# A minibinder against a SnoaL-like protein from Salinicoccus

The surface covered by this binder ran from a pair of target strands and the loop joining them, across a helix bearing tyrosines, to a charged stretch near the C-terminus. It belongs to a SnoaL-like domain-containing protein from Salinicoccus. Every structure and every change in binding described here came from computer modelling, and none was measured.

The target sequence: MTDPVSRKKIEVFFATYENQFNSALKGKADFGRIAELYAGAFIAADPAGVMTGENNEEFQVNMAKGYEYYRSIGTVRMECEGVEITELGDVHAVAHVMWNAVCIKDGEEVSIPFENHYLMHLKDEGPVVFGWVAGDEAALLKENGII

The starting binder, a helical protein of 67 residues: SKEELIAEIYRLLDEIEAEATDPVALFRADYIEGRLGGKSFIRSADPSYLRKLIEEAEELLAQVRAQ

The two are predicted to dock like this:
Amino acid sequence: MTDPVSRKKIEVFFATYENQFNSALKGKADFGRIAELYAGAFIAADPAGVMTGENNEEFQVNMAKGYEYYRSIGTVRMECEGVEITELGDVHAVAHVMWNAVCIKDGEEVSIPFENHYLMHLKDEGPVVFGWVAGDEAALLKENGII
Amino acid sequence: SKEELIAEIYRLLDEIEAEATDPVALFRADYIEGRLGGKSFIRSADPSYLRKLIEEAEELLAQVRAQ
Repeated sequence: MTDPVSRKKIEVFFATYENQFNSALKGKADFGRIAELYAGAFIAADPAGVMTGENNEEFQVNMAKGYEYYRSIGTVRMECEGVEITELGDVHAVAHVMWNAVCIKDGEEVSIPFENHYLMHLKDEGPVVFGWVAGDEAALLKENGII
Repeated sequence: SKEELIAEIYRLLDEIEAEATDPVALFRADYIEGRLGGKSFIRSADPSYLRKLIEEAEELLAQVRAQ
């Protein structure tokens, strides 16, 4: 039973996330603002395992490396196709986000749909991500012929 | 050990950087390095995660050498 105000806050959050991701793809990143989407510490997981991270200067540097790589393989935009929410009490949720990455390969657009699952904390100042579960990015890119 | 796995990742990245002529390969190498995430990330990472990065770096190096 998702509070309508909390659901709207999470939807606005992922609209902001999408917008900042696309600005970063265009080389117009504000990594300080992107970092504000995340808690002070977080858990990251994918099929290879689990790790933790901290929202620090190294995190911002590593994000910049990621966007440079995404540009280099032809990524031109990221689209949020939808958000589904699973409540975890009053102030936490899992946001199940349907993304579509669009890459240019051999002069043509290739759409690459995928899901990420984000652990959200609903702070008074706004939501933040404190963890995520992703798929195997390299395998996905290979399956779509990008790398 | 995790230290040995990390050292192997850096060894592979050094070889890629020395041999790559395609800038995309260099950007991917930088991205692999970034996924090590610094000291706190390395401390918490599962060995399986580090082995995956080794596999990706080995694949990249093979691609670099095949060009």

The binder's second helix lay along the target helix, around K65 and Y69. Its third helix and the following loop crossed the target strand at V50 to G53, and its fourth helix reached target A48, D136 and K142. Each round made one or more swaps in the parent, the best design up to then.

## The helix face and the strand

Round one combined Y31H, F41V, A45I and Y49I, and was predicted to be severely damaging. Binder Y31 had rested against target G66 and Y69 and hydrogen-bonded to Y70 and E137. Binder F41 and Y49 had flanked target M51, which A45 only grazed. The variant could not be placed reliably on the target. Shrinking three aromatic side chains at once may have removed too much surface, but no single swap could be blamed.

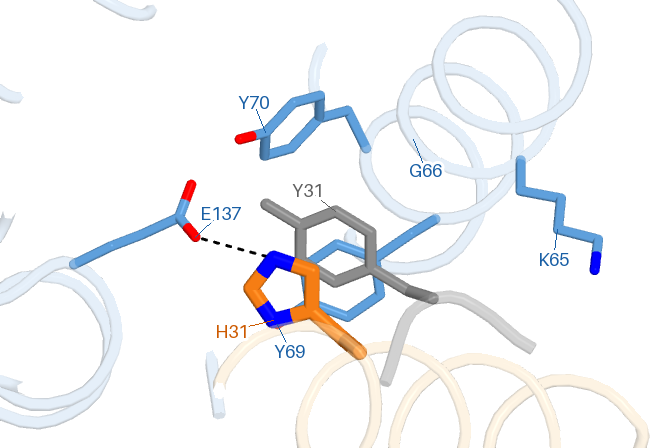
Y31H beside target G66, Y69, Y70 and E137, with the old side chain in gray, the new one in orange and target residues in blue. These views use one predicted model apiece and draw its polar contacts as dashes; the text counts only contacts that most of the models share.

Round two, G34A with F41M, gave a better predicted binder. Binder G34 had offered only a backbone hydrogen bond to target N62, whereas alanine put a methyl group against N62 and K65. Methionine covered target M51, T52 and G53, as phenylalanine had. Alanine also suits a helix better than glycine, though this round could not divide the credit. Both swaps entered the parent.

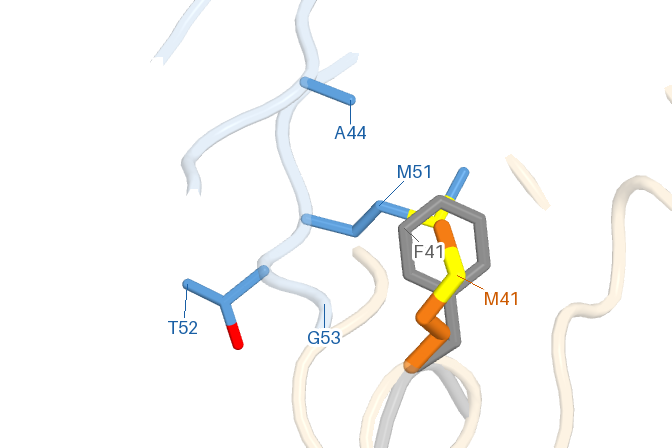
F41M beside target M51, T52 and G53.

In round three, S44T was predicted to be helpful and was carried forward. Like serine, the binder's threonine lay against target T52 and hydrogen-bonded to its side chain and backbone. Nearby, binder S40 gained a hydrogen bond to T52. The added methyl group may have steadied this polar cluster while preserving the hydroxyl.

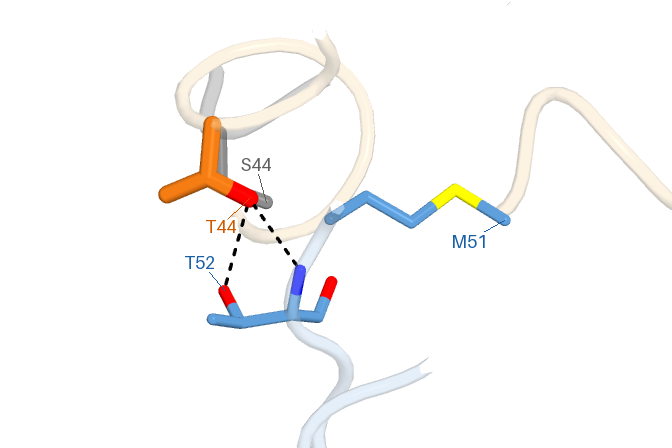
S44T beside target M51 and T52.

Round four paired A34L with Y49F and was predicted to be highly deleterious, leaving no dependable model of the complex. Binder A34 had sat close against target N62 and K65, where leucine may have been too bulky. Binder Y49 had touched target A48 and M51, and phenylalanine would keep its ring but lose its hydroxyl. Either swap could have been responsible.

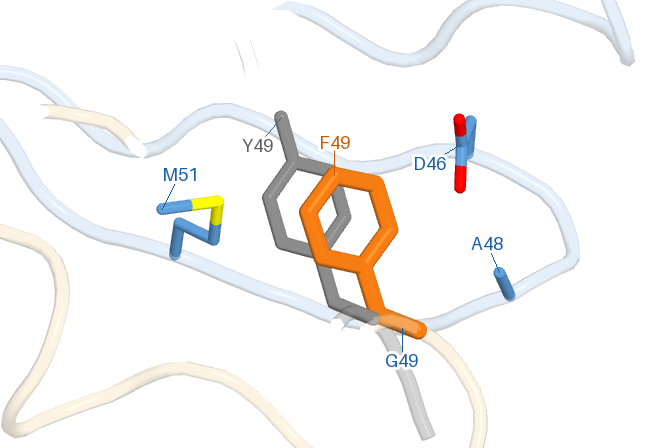
Y49F beside target D46, A48, G49 and M51.

With R35Y, G38A, M41L and E56I, round five was predicted to bind far more weakly. Binder R35, G38 and E56 had merely brushed target M51, E58 and A138, respectively. Binder M41 was more engaged, lying on target M51 and G53 with a backbone hydrogen bond to T52. Branched leucine might have fitted poorly there, or alanine might have strained the loop at 38, but the binding mode was too uncertain to tell.

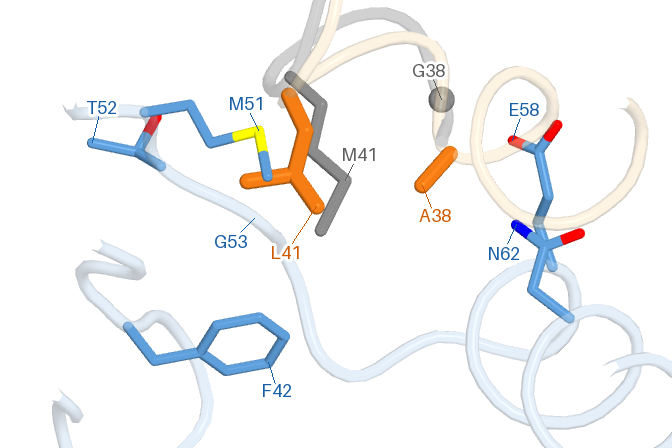
M41L and G38A, with the variant laid onto the parent's pose, near target M51, T52, G53 and E58.

## Around target T52 and D136

Round six tried T44H, which was predicted to be harmful. Histidine still touched target T52 but lost threonine's hydrogen bonds to it. Binder S40 and the backbone of M41 lost theirs too, and S40 left target E54. The ring was probably too large to stand in for a small hydroxyl group so close to the strand.

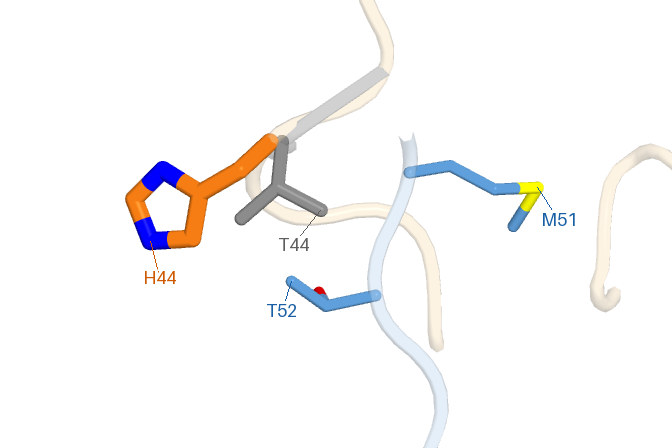
T44H beside target M51 and T52.

In round seven, R35Q and K52Q made a much poorer predicted binder, with no trustworthy placement. Binder K52 had leaned on target A48 and formed a salt bridge with D136, which neutral glutamine cannot do. Binder R35 had scarcely reached the target, so the lost bridge was the more obvious suspect, although the two were not tested apart.

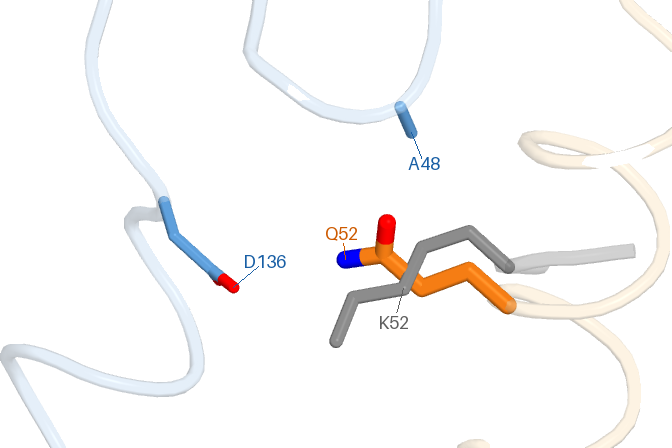
K52Q beside target A48 and D136.

Round eight, the reversal M41F, was predicted to bind more weakly. Phenylalanine covered target M51, T52 and G53, but the backbone hydrogen bond from binder 41 to T52 was gone. In this parent, flexible methionine may have let the backbone settle closer to the strand.

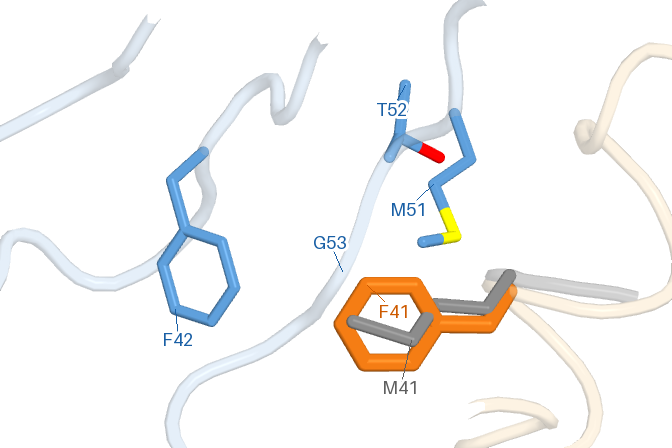
M41F beside target M51, T52 and G53.

Round nine brought together F27K, A34G, M41F and T44S, and was predicted to be deleterious. On the target helix, lysine gained a salt bridge with E68 but gave up phenylalanine's contact with Y69. The other swaps restored starting residues, and away went binder 34's side-chain contacts with target N62 and K65 and the hydrogen bonds from binder 40 and 41 to target T52. Whatever the new bridge offered, it did not offset the rest.

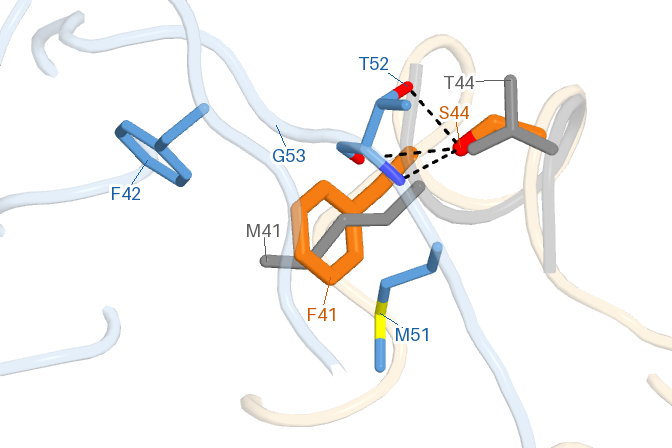
M41F and T44S beside target M51, T52 and G53.

## From target K65 to the strand loop

In round ten, D30E was predicted to be neutral. Either acid on the binder only skimmed target K65, so the extra length bought nothing evident. The backbone hydrogen bond from binder M41 to target T52 dropped out without a clear cost, a caution against leaning too hard on that bond as an explanation. The parent kept aspartate.

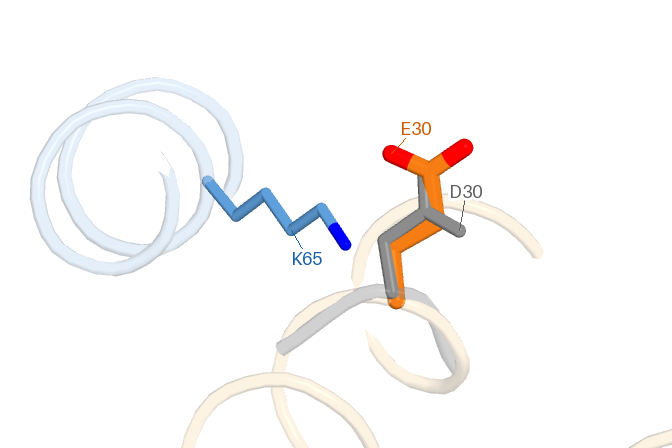
D30E beside target K65.

Round eleven, with R28Q, Y31E, E33M and Y49F, was predicted to be very harmful, and no convincing complex emerged. Binder R28 had lain against target Y69, E33 had been marginal at target K65, and Y49 had met target A48 and M51. Glutamate at binder 31 replaced a well-connected ring with a negative charge near target E137, a plausible cause among several.

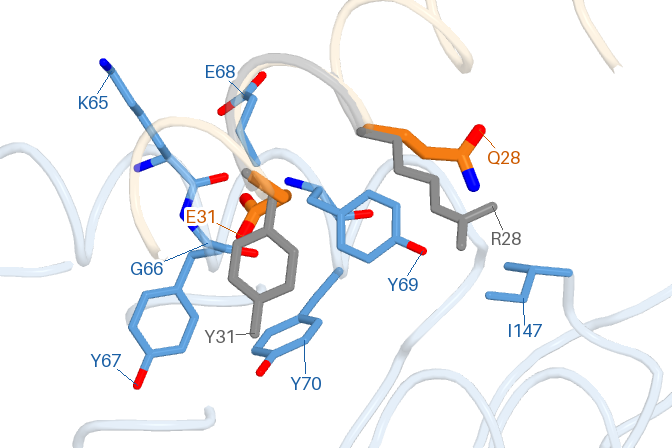
Y31E and R28Q, with the variant laid onto the parent's pose, near target K65, G66, Y69 and Y70.

Round twelve's M41F and T44S produced a poorer predicted binder. Serine kept the hydrogen bonds to target T52 and also touched M51, but binder S40 and the backbone at 41 no longer bonded to T52. This agreed with the separate tests of those positions in rounds three and eight.

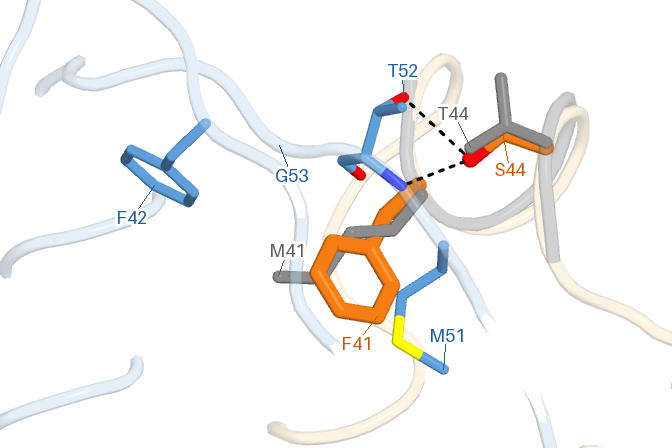
M41F and T44S near target F42, M51, T52 and G53.

In round thirteen, T44Q with Y49W was predicted to be damaging. The binder's tryptophan spread over target A44, A45, G49, V50 and M51 and kept the backbone bond to A48. Glutamine, however, lost threonine's close fit against target T52 and the bond to its backbone, while binder S40 let go of T52 and M41 slid off M51. Broader coverage at 49 was not enough, though tryptophan alone was never tried.

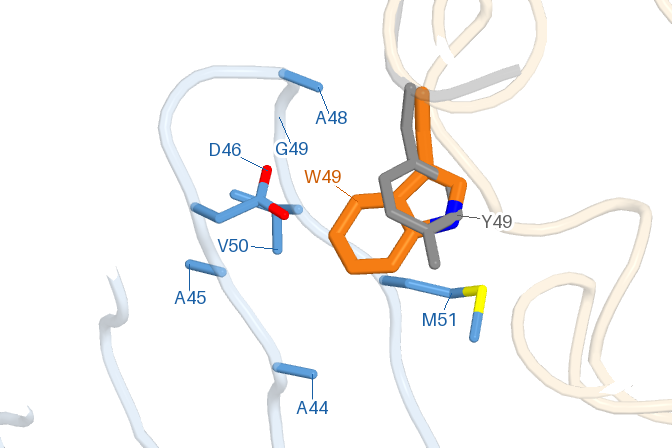
Y49W beside target A44, A45, A48, G49, V50 and M51.

## The target's tyrosines and the strand edge

Round fourteen made the single swap Y31M and was predicted to bind much more weakly, with no reliable docked structure. Methionine has neither the flat ring that had fitted against target G66 and Y69 nor the hydroxyl that had bonded to Y70 and E137. This time the loss could be assigned to binder 31, and it suggested that hydrophobic bulk alone was insufficient there.

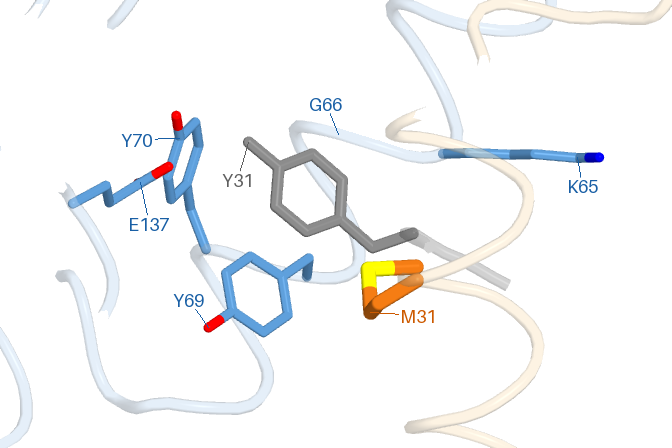
Y31M beside target G66, Y69, Y70 and E137.

Round fifteen's F27A and R28H were predicted to be beneficial and joined the parent. Alanine all but abandoned phenylalanine's contacts with target E68, Y69 and S72. Histidine stayed against Y69, as arginine had, and binder D30 moved onto target K65. The contacts did not readily explain the gain, but the large ring at binder 27 was evidently dispensable in this pairing.

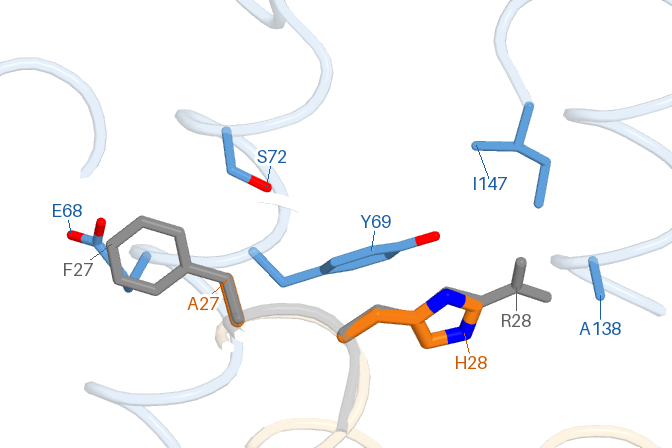
F27A and R28H beside target E68, Y69 and S72.

Round sixteen, combining K39E, M41F, R43E and D46P, was predicted to be advantageous and was kept. Neither new glutamate made lasting contact with the target. Proline traded aspartate's hydrogen bonds to target V50 for contact with M51, stayed against G49, and may have stiffened the binder's loop. Phenylalanine now reached target A44 and M51 while retaining the backbone bond to T52, unlike in round eight. Binder T44 also gained contact with target M51, and E56 with A138. The best residue at 41 thus seemed to depend on its neighbours, although no swap here could claim the gain alone.

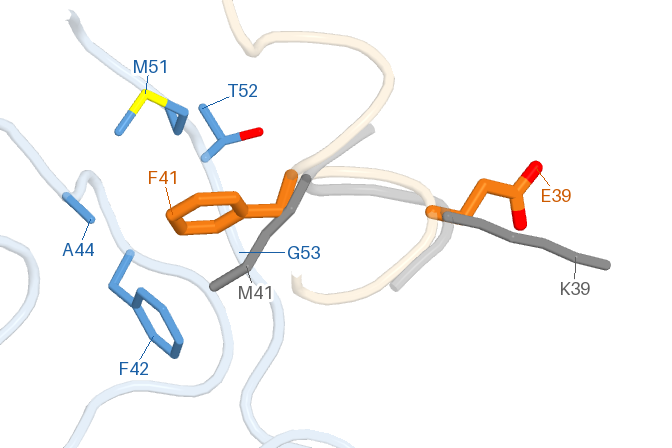
M41F and K39E near target A44, M51, T52 and G53.

## What this surface asks of a binder

That design was the best overall, a far better predicted binder than the start, with a confidently modelled interface. It differed from the start by F27A, R28H, G34A, K39E, R43E, S44T and D46P.

Its sequence: SKEELIAEIYRLLDEIEAEATDPVALAHADYIEARLGGESFIETAPPSYLRKLIEEAEELLAQVRAQ

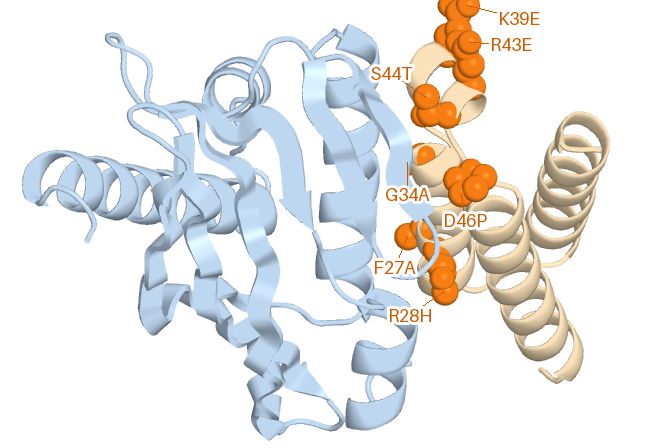
The final complex, with the target in pale blue, the binder in pale orange and side chains that differ from the start as orange spheres.

Along the target helix, the predictions favored tyrosine at binder 31, with its ring against target G66 and Y69 and its hydroxyl reaching Y70 and E137. Every variant that replaced it fared far worse. Alanine at binder 34 and 27 and histidine at 28 were favored too, though only as parts of combined swaps.

At the strand, the predictions favored a small hydroxyl-bearing residue at binder 44, threonine ahead of serine, working with binder S40 to hold target T52. Target M51 was best surrounded by binder Y49, P46 and a hydrophobic side chain at 41: methionine in the earlier setting, phenylalanine once proline and the glutamates were present. Binder K52 and E59 supplied charges complementary to target D136 and K142, though neither was tested alone.

The predictions argued against losing the tyrosine at binder 31 or putting a large side chain at 44 and, less certainly, against enlarging alanine 34, replacing tyrosine 49 or neutralizing lysine 52.